# Side-chain replacements in a minibinder against a DUF1330 protein

The target was a DUF1330 domain-containing protein from Myxococcota.

Target sequence: MAETTLVVTARPNPEAMDSVKAYLGGVQPLLVEAGGQIVKRLQVQDVMSGDAPYRMVLVMDFADDGALKAMLRSDAYQALVPHRDRGFASMDICLASGM

Starting binder sequence: SLEAAKERLKKAVFENLDVVEEVLEELEGAEPEEVVDEIFKRNEDIAYAFAGLFLQVAEQIDSLEEQTEKATELMIEVIKEAREEREEENQ

The predicted pose of the binder on its target:
């Protein structure tokens, strides 16, 4: 069976923490309902090489990437997009598999 | 864990306590959320650590209002602890 891992990298906008809270609070139950299992939740402490713009990393496993993709297209998630776009200076949402 | 996120926030606050003290003095009498938001604007490392804490709170609480209240309460507690720790170092 295909194993799908969600990898999200993000940089909060310190000027818009109200939007950060609205997004993080809203997206968490959607990820759980889509069947996500947290693998790692990380905060970048130091950038040792390269130009990494992100400071937060979320890694979650999903048995059913169809449910994850449906959640990302859902009206419920789309309602959070304005909060995402205002609250984060950058965010990359990737689906990945093991190497 | 919530405890690990709180410790990371306390480290960020302690390392940047001069900024926090400035805001507390300038916004004396302001509501806790207003003080906390100003701290974020002045120090992005604290804001990043707070976002991590907020994620842990959101795992336990469904309401954005309750999430915000709890996270603000924890931030105020962390500030108090960091200030007390600095006071002990100065003695």
């Amino acid at each position: 069976m295909a194993e799908t891992t969600l990898v999200v990298t993000a940089r909060p906008n310190p000027e818009a923490m109200d939007s950060v809270k609205a997004y993080l609070g809203g997206v968490q139950p959607l990820l759980v309902e889509a069947g996500g299992q947290i693998v790692k939740r990380l905060q970048v402490q130091d950038v040792m090489s390269g130009d990494a713009p992100y400071r937060m990393v979320l890694v979650m496993d999903f048995a059913d990437d169809g449910a994850l993709k449906a959640m990302l297209r859902s009206d419920a998630y789309q309602a959070l997009v304005p909060h995402r776009d205002r609250g984060f200076a950058s965010m990359d949402i990737c689906l990945a598999s093991g190497m | 864990s919530l405890e690990a996120a709180k410790e990371r926030l306390k480290k960020a606050v302690f390392e940047n306590l001069d900024v926090v003290e400035e805001v507390l003095e300038e916004l004396e009498g302001a509501e806790p959320e207003e003080v906390v938001d100003e701290i974020f604007k002045r120090n992005e490392d604290i804001a990043y650590a707070f976002a991590g804490l907020f994620l842990q709170v959101a795992e336990q609480i469904d309401s954005l209002e309750e999430q915000t209240e709890k996270a603000t309460e924890l931030m105020i507690e962390v500030i108090k602890e960091a200030r007390e720790e600095r006071e002990e170092e100065n003695q």

All structures, and every gain, loss or tie reported here, were computed rather than measured.

## Helix 3 and the target surface around M17, K21 and M56

The first variant was A51V/T68S. Binder A51, on helix 3, rested against target M56, and T68, on helix 4, grazed target K21. The variant was predicted to outperform the starting design and became the current lead. V51 reached target P12 as well as M56, and S68 hydrogen-bonded to target K21. Either fuller nonpolar packing or the new bond could have helped.

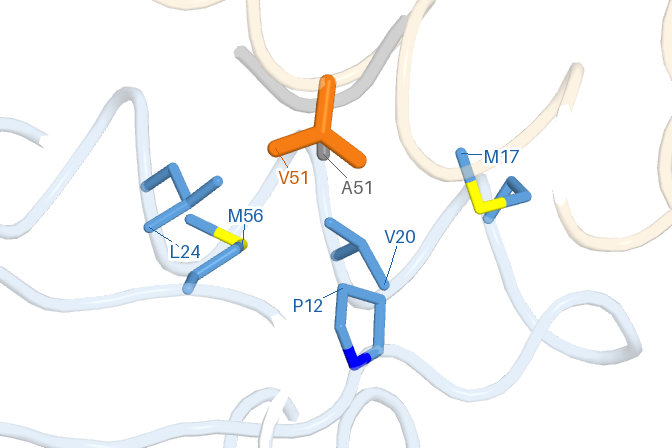
A51V with target P12, M17, V20, L24 and M56; the old side chain is gray, the new one orange and target residues blue. Dashes in these pictures mark polar contacts in a single prediction; the text follows the consensus of the predictions, so the two can differ.

F50L replaced a helix 3 ring that lay against target M17 and K21. The prediction was a regression from the current lead. Leucine kept only M17, and binder A47 lost target P14 and M17, suggesting that the broad ring fitted this surface better.

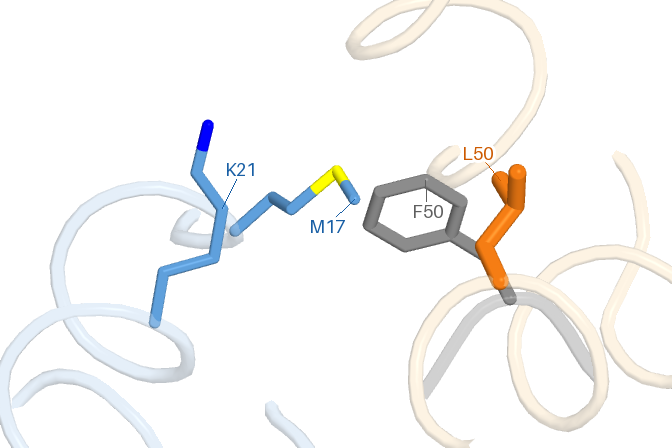
F50L beside target M17 and K21.

V51I enlarged the valine touching target P12 and M56. Predicted affinity was neither gained nor lost, and valine stayed. Isoleucine also reached target M17 and V20, but binder Y48 lost its hydrogen bond to target R11 and A47 left target P14, possibly offsetting the extra packing.

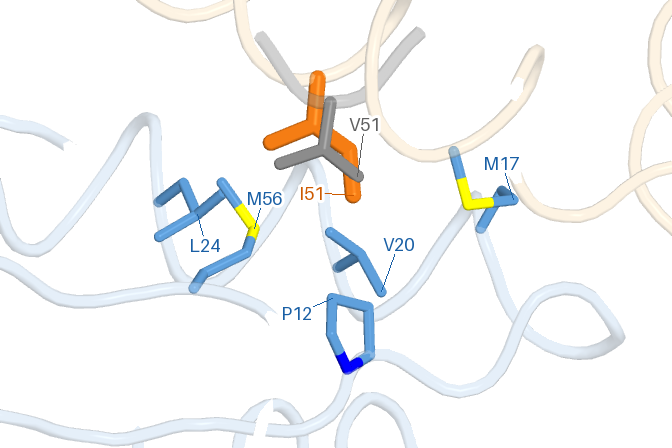
V51I among target P12, M17, V20, L24 and M56.

F40L/A82V changed a helix 2 ring touching target M17 and a helix 4 alanine with no lasting target contact. The variant was predicted to underperform the current lead by a wide margin. L40 still met M17, binder A47 lost it, and V82 stayed off the interface. The missing ring or an effect of valine on the binder's fold could have been responsible.

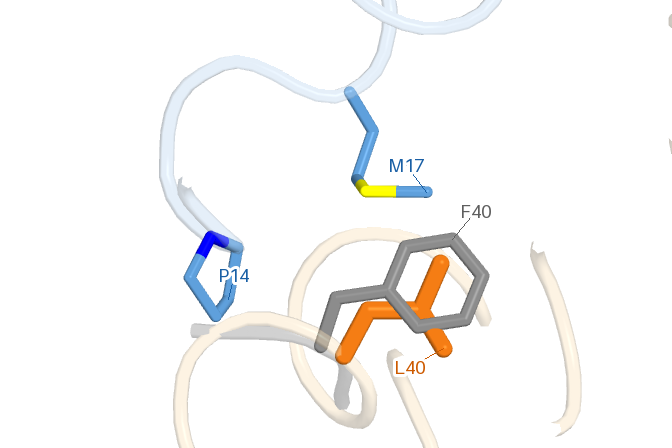
F40L beside target P14 and M17.

F40M/F50E replaced both rings on target M17, of which F50 also met target K21. The computed result was a large regression. M40 kept M17, while E50 left it and formed a salt bridge with K21. The charge pair apparently could not make up for the aromatic packing.

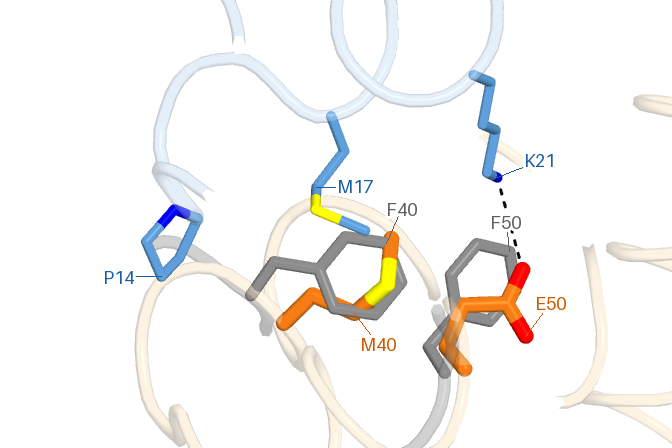
F40M/F50E with target P14, M17 and K21.

E44V/F50I changed a helix 3 glutamate paired with target R11, along with the ring on target M17 and K21. Much predicted affinity was lost. V44 made no stable contact, and I50 touched only M17, so both electrostatics and packing may have suffered.

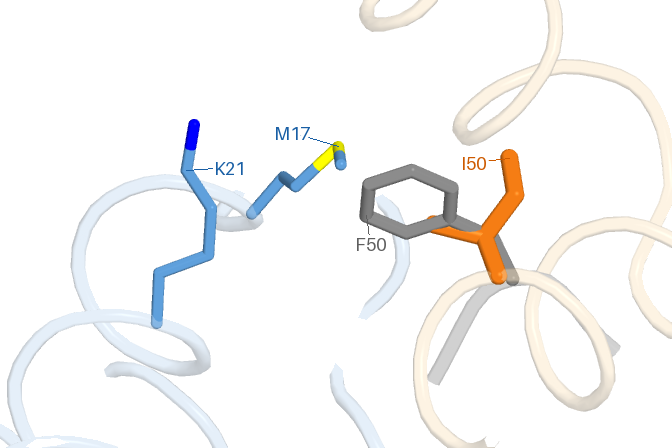
F50I, from E44V/F50I, beside target M17 and K21.

F50I was then assessed alone, replacing the same ring on target M17 and K21. It was predicted to underperform the current lead. Like leucine, isoleucine held only M17, and binder A47 lost target P14 and M17. The paired variant's larger drop implied that E44V had carried its own cost, probably through the lost salt bridge.

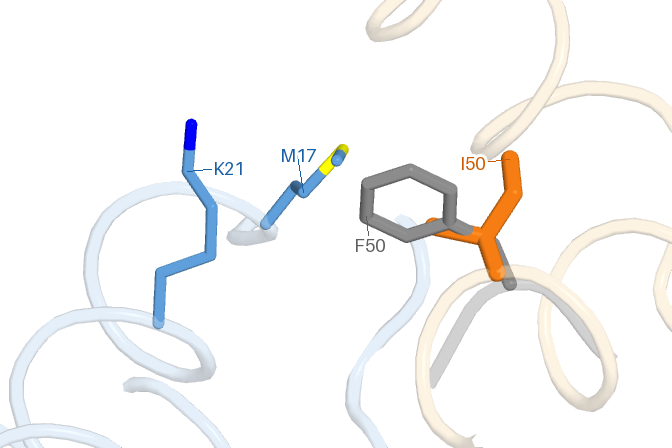
F50I alone, beside target M17 and K21.

## Helix 4 and the target helix

R8Y/S68D changed a helix 1 arginine with no regular target partner and the serine bonded to target K21. The prediction showed no change from the current lead, and neither replacement was kept. Y8 touched target Q43, and D68 formed a salt bridge with K21. These contacts did not explain why nothing was gained.

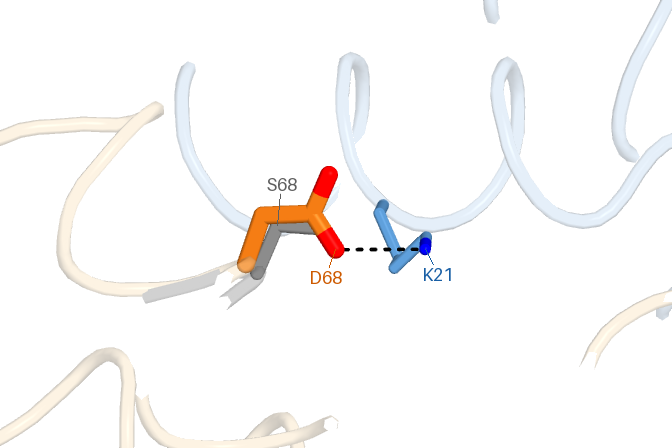
S68D beside target K21.

L64K replaced a helix 4 leucine lying over target G25. Modelled affinity held level, and leucine stayed. Lysine only brushed target A22, G25, G26 and L80, which suggested that the leucine contact had contributed little.

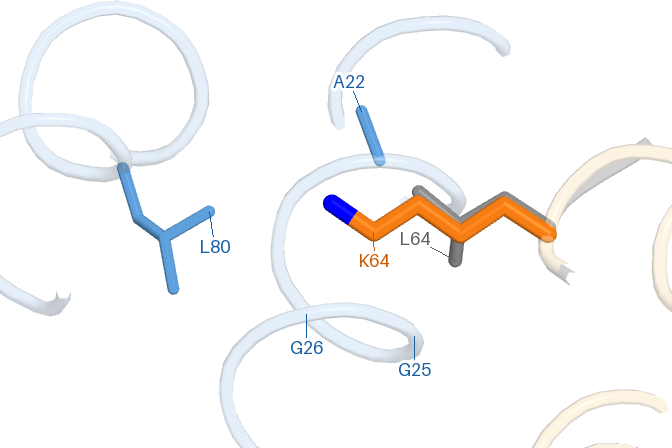
L64K near target A22, G25, G26 and L80.

## The target's M17 patch and R41 strand

F40D/V51I changed the ring on target M17 and the valine on target P12 and M56. The variant was predicted to fall far below the current lead. D40 remained against M17, I51 again added target M17 and V20, and binder F50 lost target K21. Since V51I alone had been neutral, the likely cause was exchanging the ring for a charged group beside nonpolar methionine.

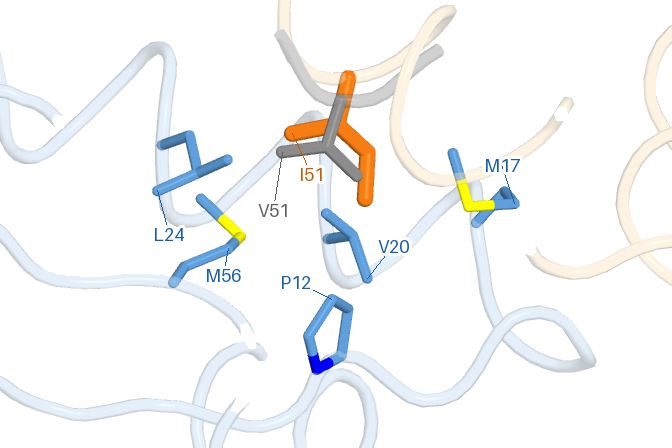
V51I, from F40D/V51I, among target P12, M17, V20, L24 and M56.

E59D/S68N altered the helix 3 salt bridge to target R41 and the serine bonded to target K21. The computed result was a tie, and the lead stood. D59 kept the bridge and hydrogen-bonded to target Q28, while N68 scarcely reached K21. The effects may have cancelled, or both may have been small.

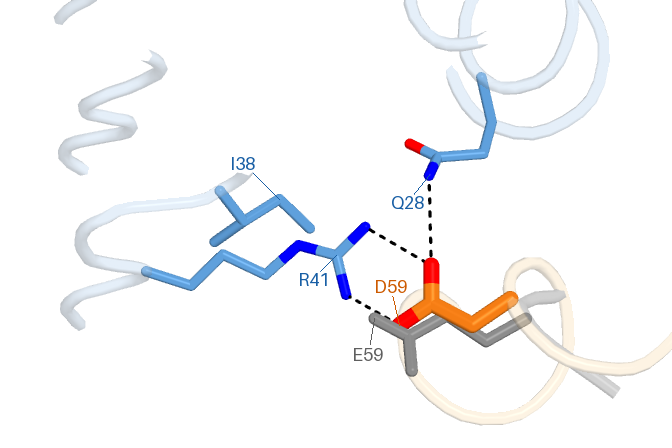
E59D with target Q28, I38 and R41.

F40W/L55F enlarged the ring on target M17 and a helix 3 leucine touching target L24 and R41. Predicted affinity fell sharply. W40 met target P14 and M17, but F55 lost L24 and binder A47 lost M17. Extra bulk at either site may have kept the helices from seating closely.

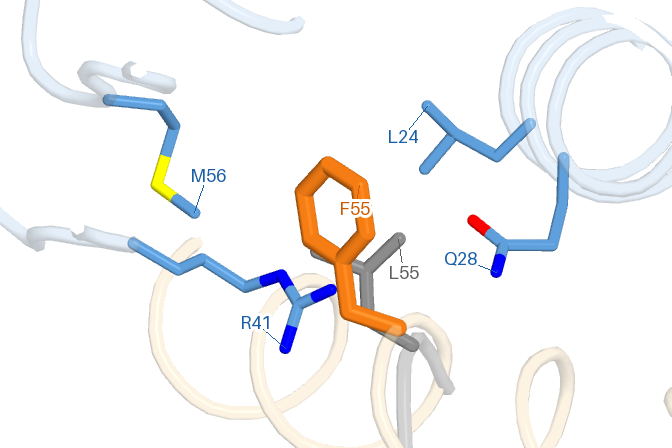
L55F among target L24, Q28, R41 and M56.

F40V changed only the ring on target M17. The variant was predicted to underperform the current lead. Valine made only glancing contact with target P14 and M17, and binder A47 and F50 lost target M17 and K21, respectively. With the paired variants, this suggested that phenylalanine's size and flat shape suited the site.

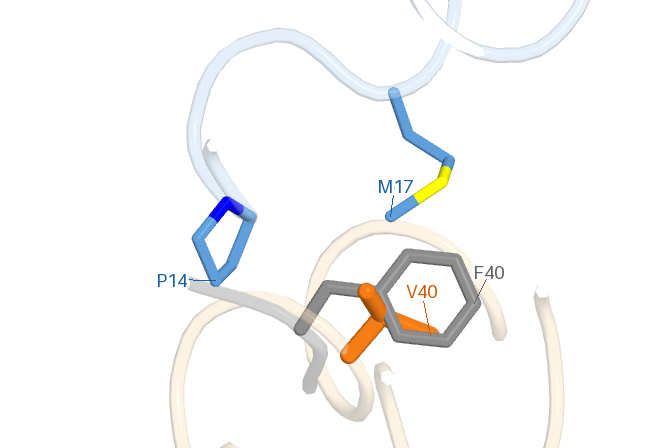
F40V beside target P14 and M17.

## The target's P12 loop and neighboring strands

Y48V replaced a helix 3 tyrosine that hydrogen-bonded to target R11 and leaned on target P12 and R55. The prediction was an improvement, and this variant became the current lead. V48 touched target P12 and Q43. On binder helix 2, V36 and D37 gained target M17 and F40 gained target P14, although A47 lost both and F50 lost target K21. The smaller side chain may have let the binder settle with helix 2 closer to the target.

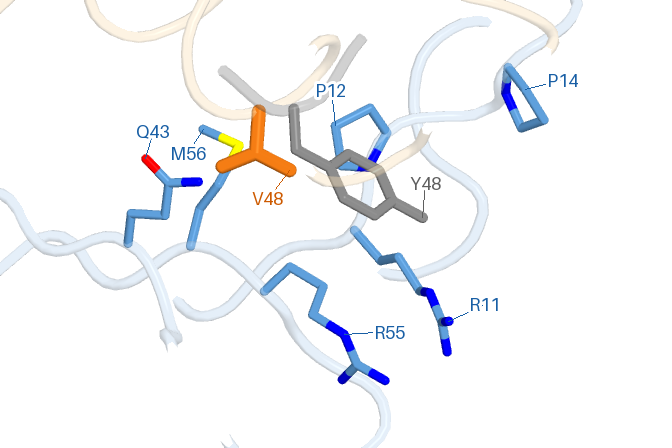
Y48V among target R11, P12, P14, Q43, R55 and M56.

D45Y/E59H changed a helix 3 aspartate that skimmed target Q43 and the glutamate paired with target R41. Affinity was predicted to drop. Y45 lay against Q43 and made a backbone hydrogen bond with it, but H59 lost the bridge. Binder E33 also lost a salt bridge to target K21, and V36 and D37 left target M17, so a loosened helix 2 may have mattered.

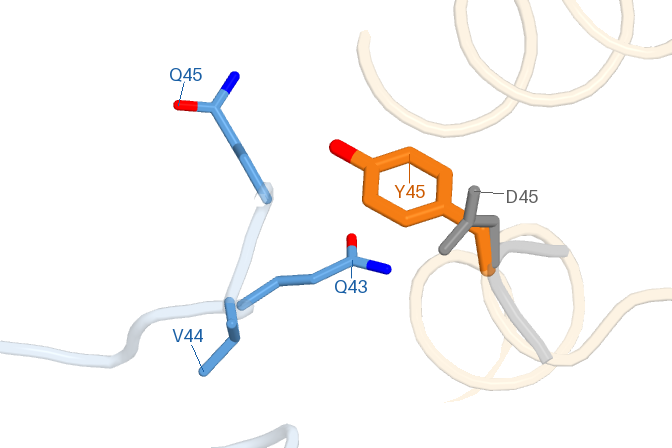
D45Y beside target Q43, V44 and Q45.

K41R/D45N changed a helix 2 lysine in faint contact with target P14 and E15, plus the aspartate near target Q43. The variant was predicted to trail the current lead. The new arginine formed a salt bridge with E15, and N45 made a backbone hydrogen bond with Q43. Binder V36 and D37 lost target M17 and F40 lost target P14, which perhaps outweighed the polar gains.

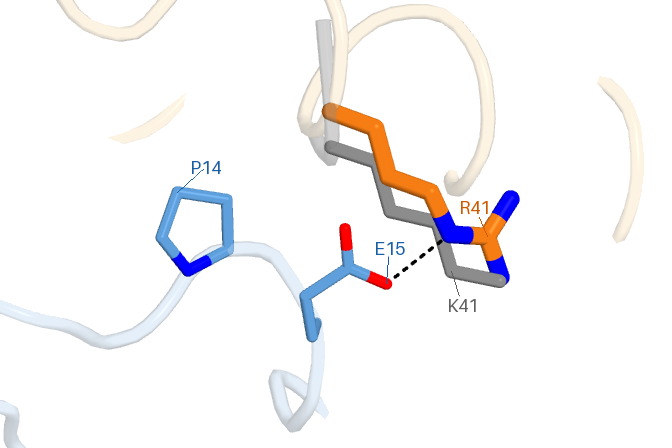
K41R beside target P14 and E15.

A49I enlarged a helix 3 alanine that just reached target Q43. The computed result was a regression. I49 settled against Q43 and binder A47 regained target M17, but the same helix 2 contacts with target M17 and P14 disappeared. Closer contact at Q43 may have tilted helix 2 away.

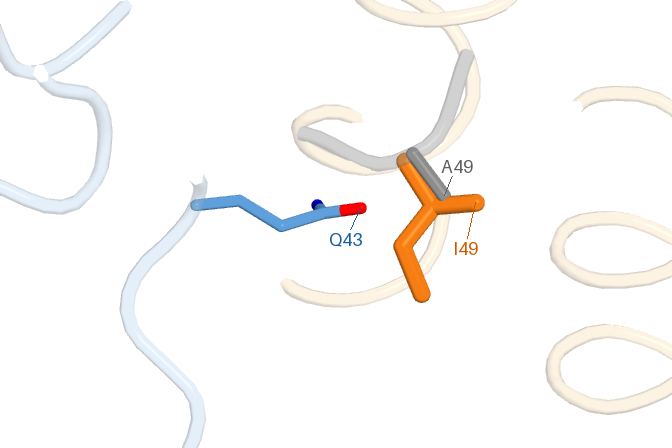
A49I beside target Q43.

E59A removed the carboxylate paired with target R41. Predicted affinity neither rose nor fell, and glutamate stayed. Alanine only grazed target Q28, so the bridge appeared dispensable, perhaps because water competes well for exposed charges. Its loss alone was therefore unlikely to explain D45Y/E59H.

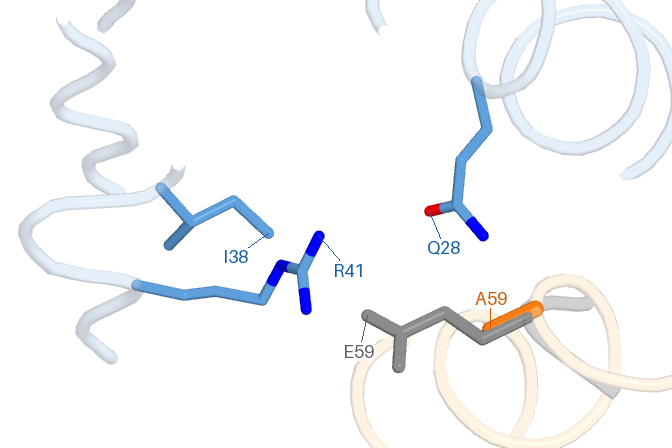
E59A with target Q28, I38 and R41.

## The interface as a whole

The best design carried A51V/T68S and Y48V, and was predicted to bind better than the start, with a confidently modelled interface.

Final binder sequence: SLEAAKERLKKAVFENLDVVEEVLEELEGAEPEEVVDEIFKRNEDIAVAFVGLFLQVAEQIDSLEEQSEKATELMIEVIKEAREEREEENQ

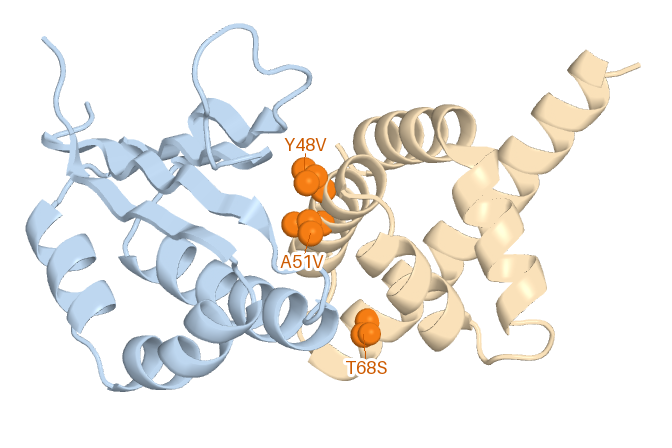
The final complex, with the target pale blue, the binder pale orange and the side chains from Y48V/A51V/T68S as orange spheres.

The predictions favored a closely fitted nonpolar center. Phenylalanine was preferred at binder positions 40 and 50, both against target M17, and every variant replacing either fared worse. Compact valine was favored at 48, facing target P12 and Q43, while valine or isoleucine served at 51, over target M56. Binder F54 and L55 covered target L24, though neither was tested alone.

Among polar positions, the predictions favored keeping binder E44, which paired with target R11 and R55 in the final model. Binder positions 59, 64 and 68 tolerated other side chains. The changes to avoid were aliphatic or charged substitutes for the rings at 40 and 50, and added contacts around target Q43 that came at the expense of helix 2 packing against target P14 and M17.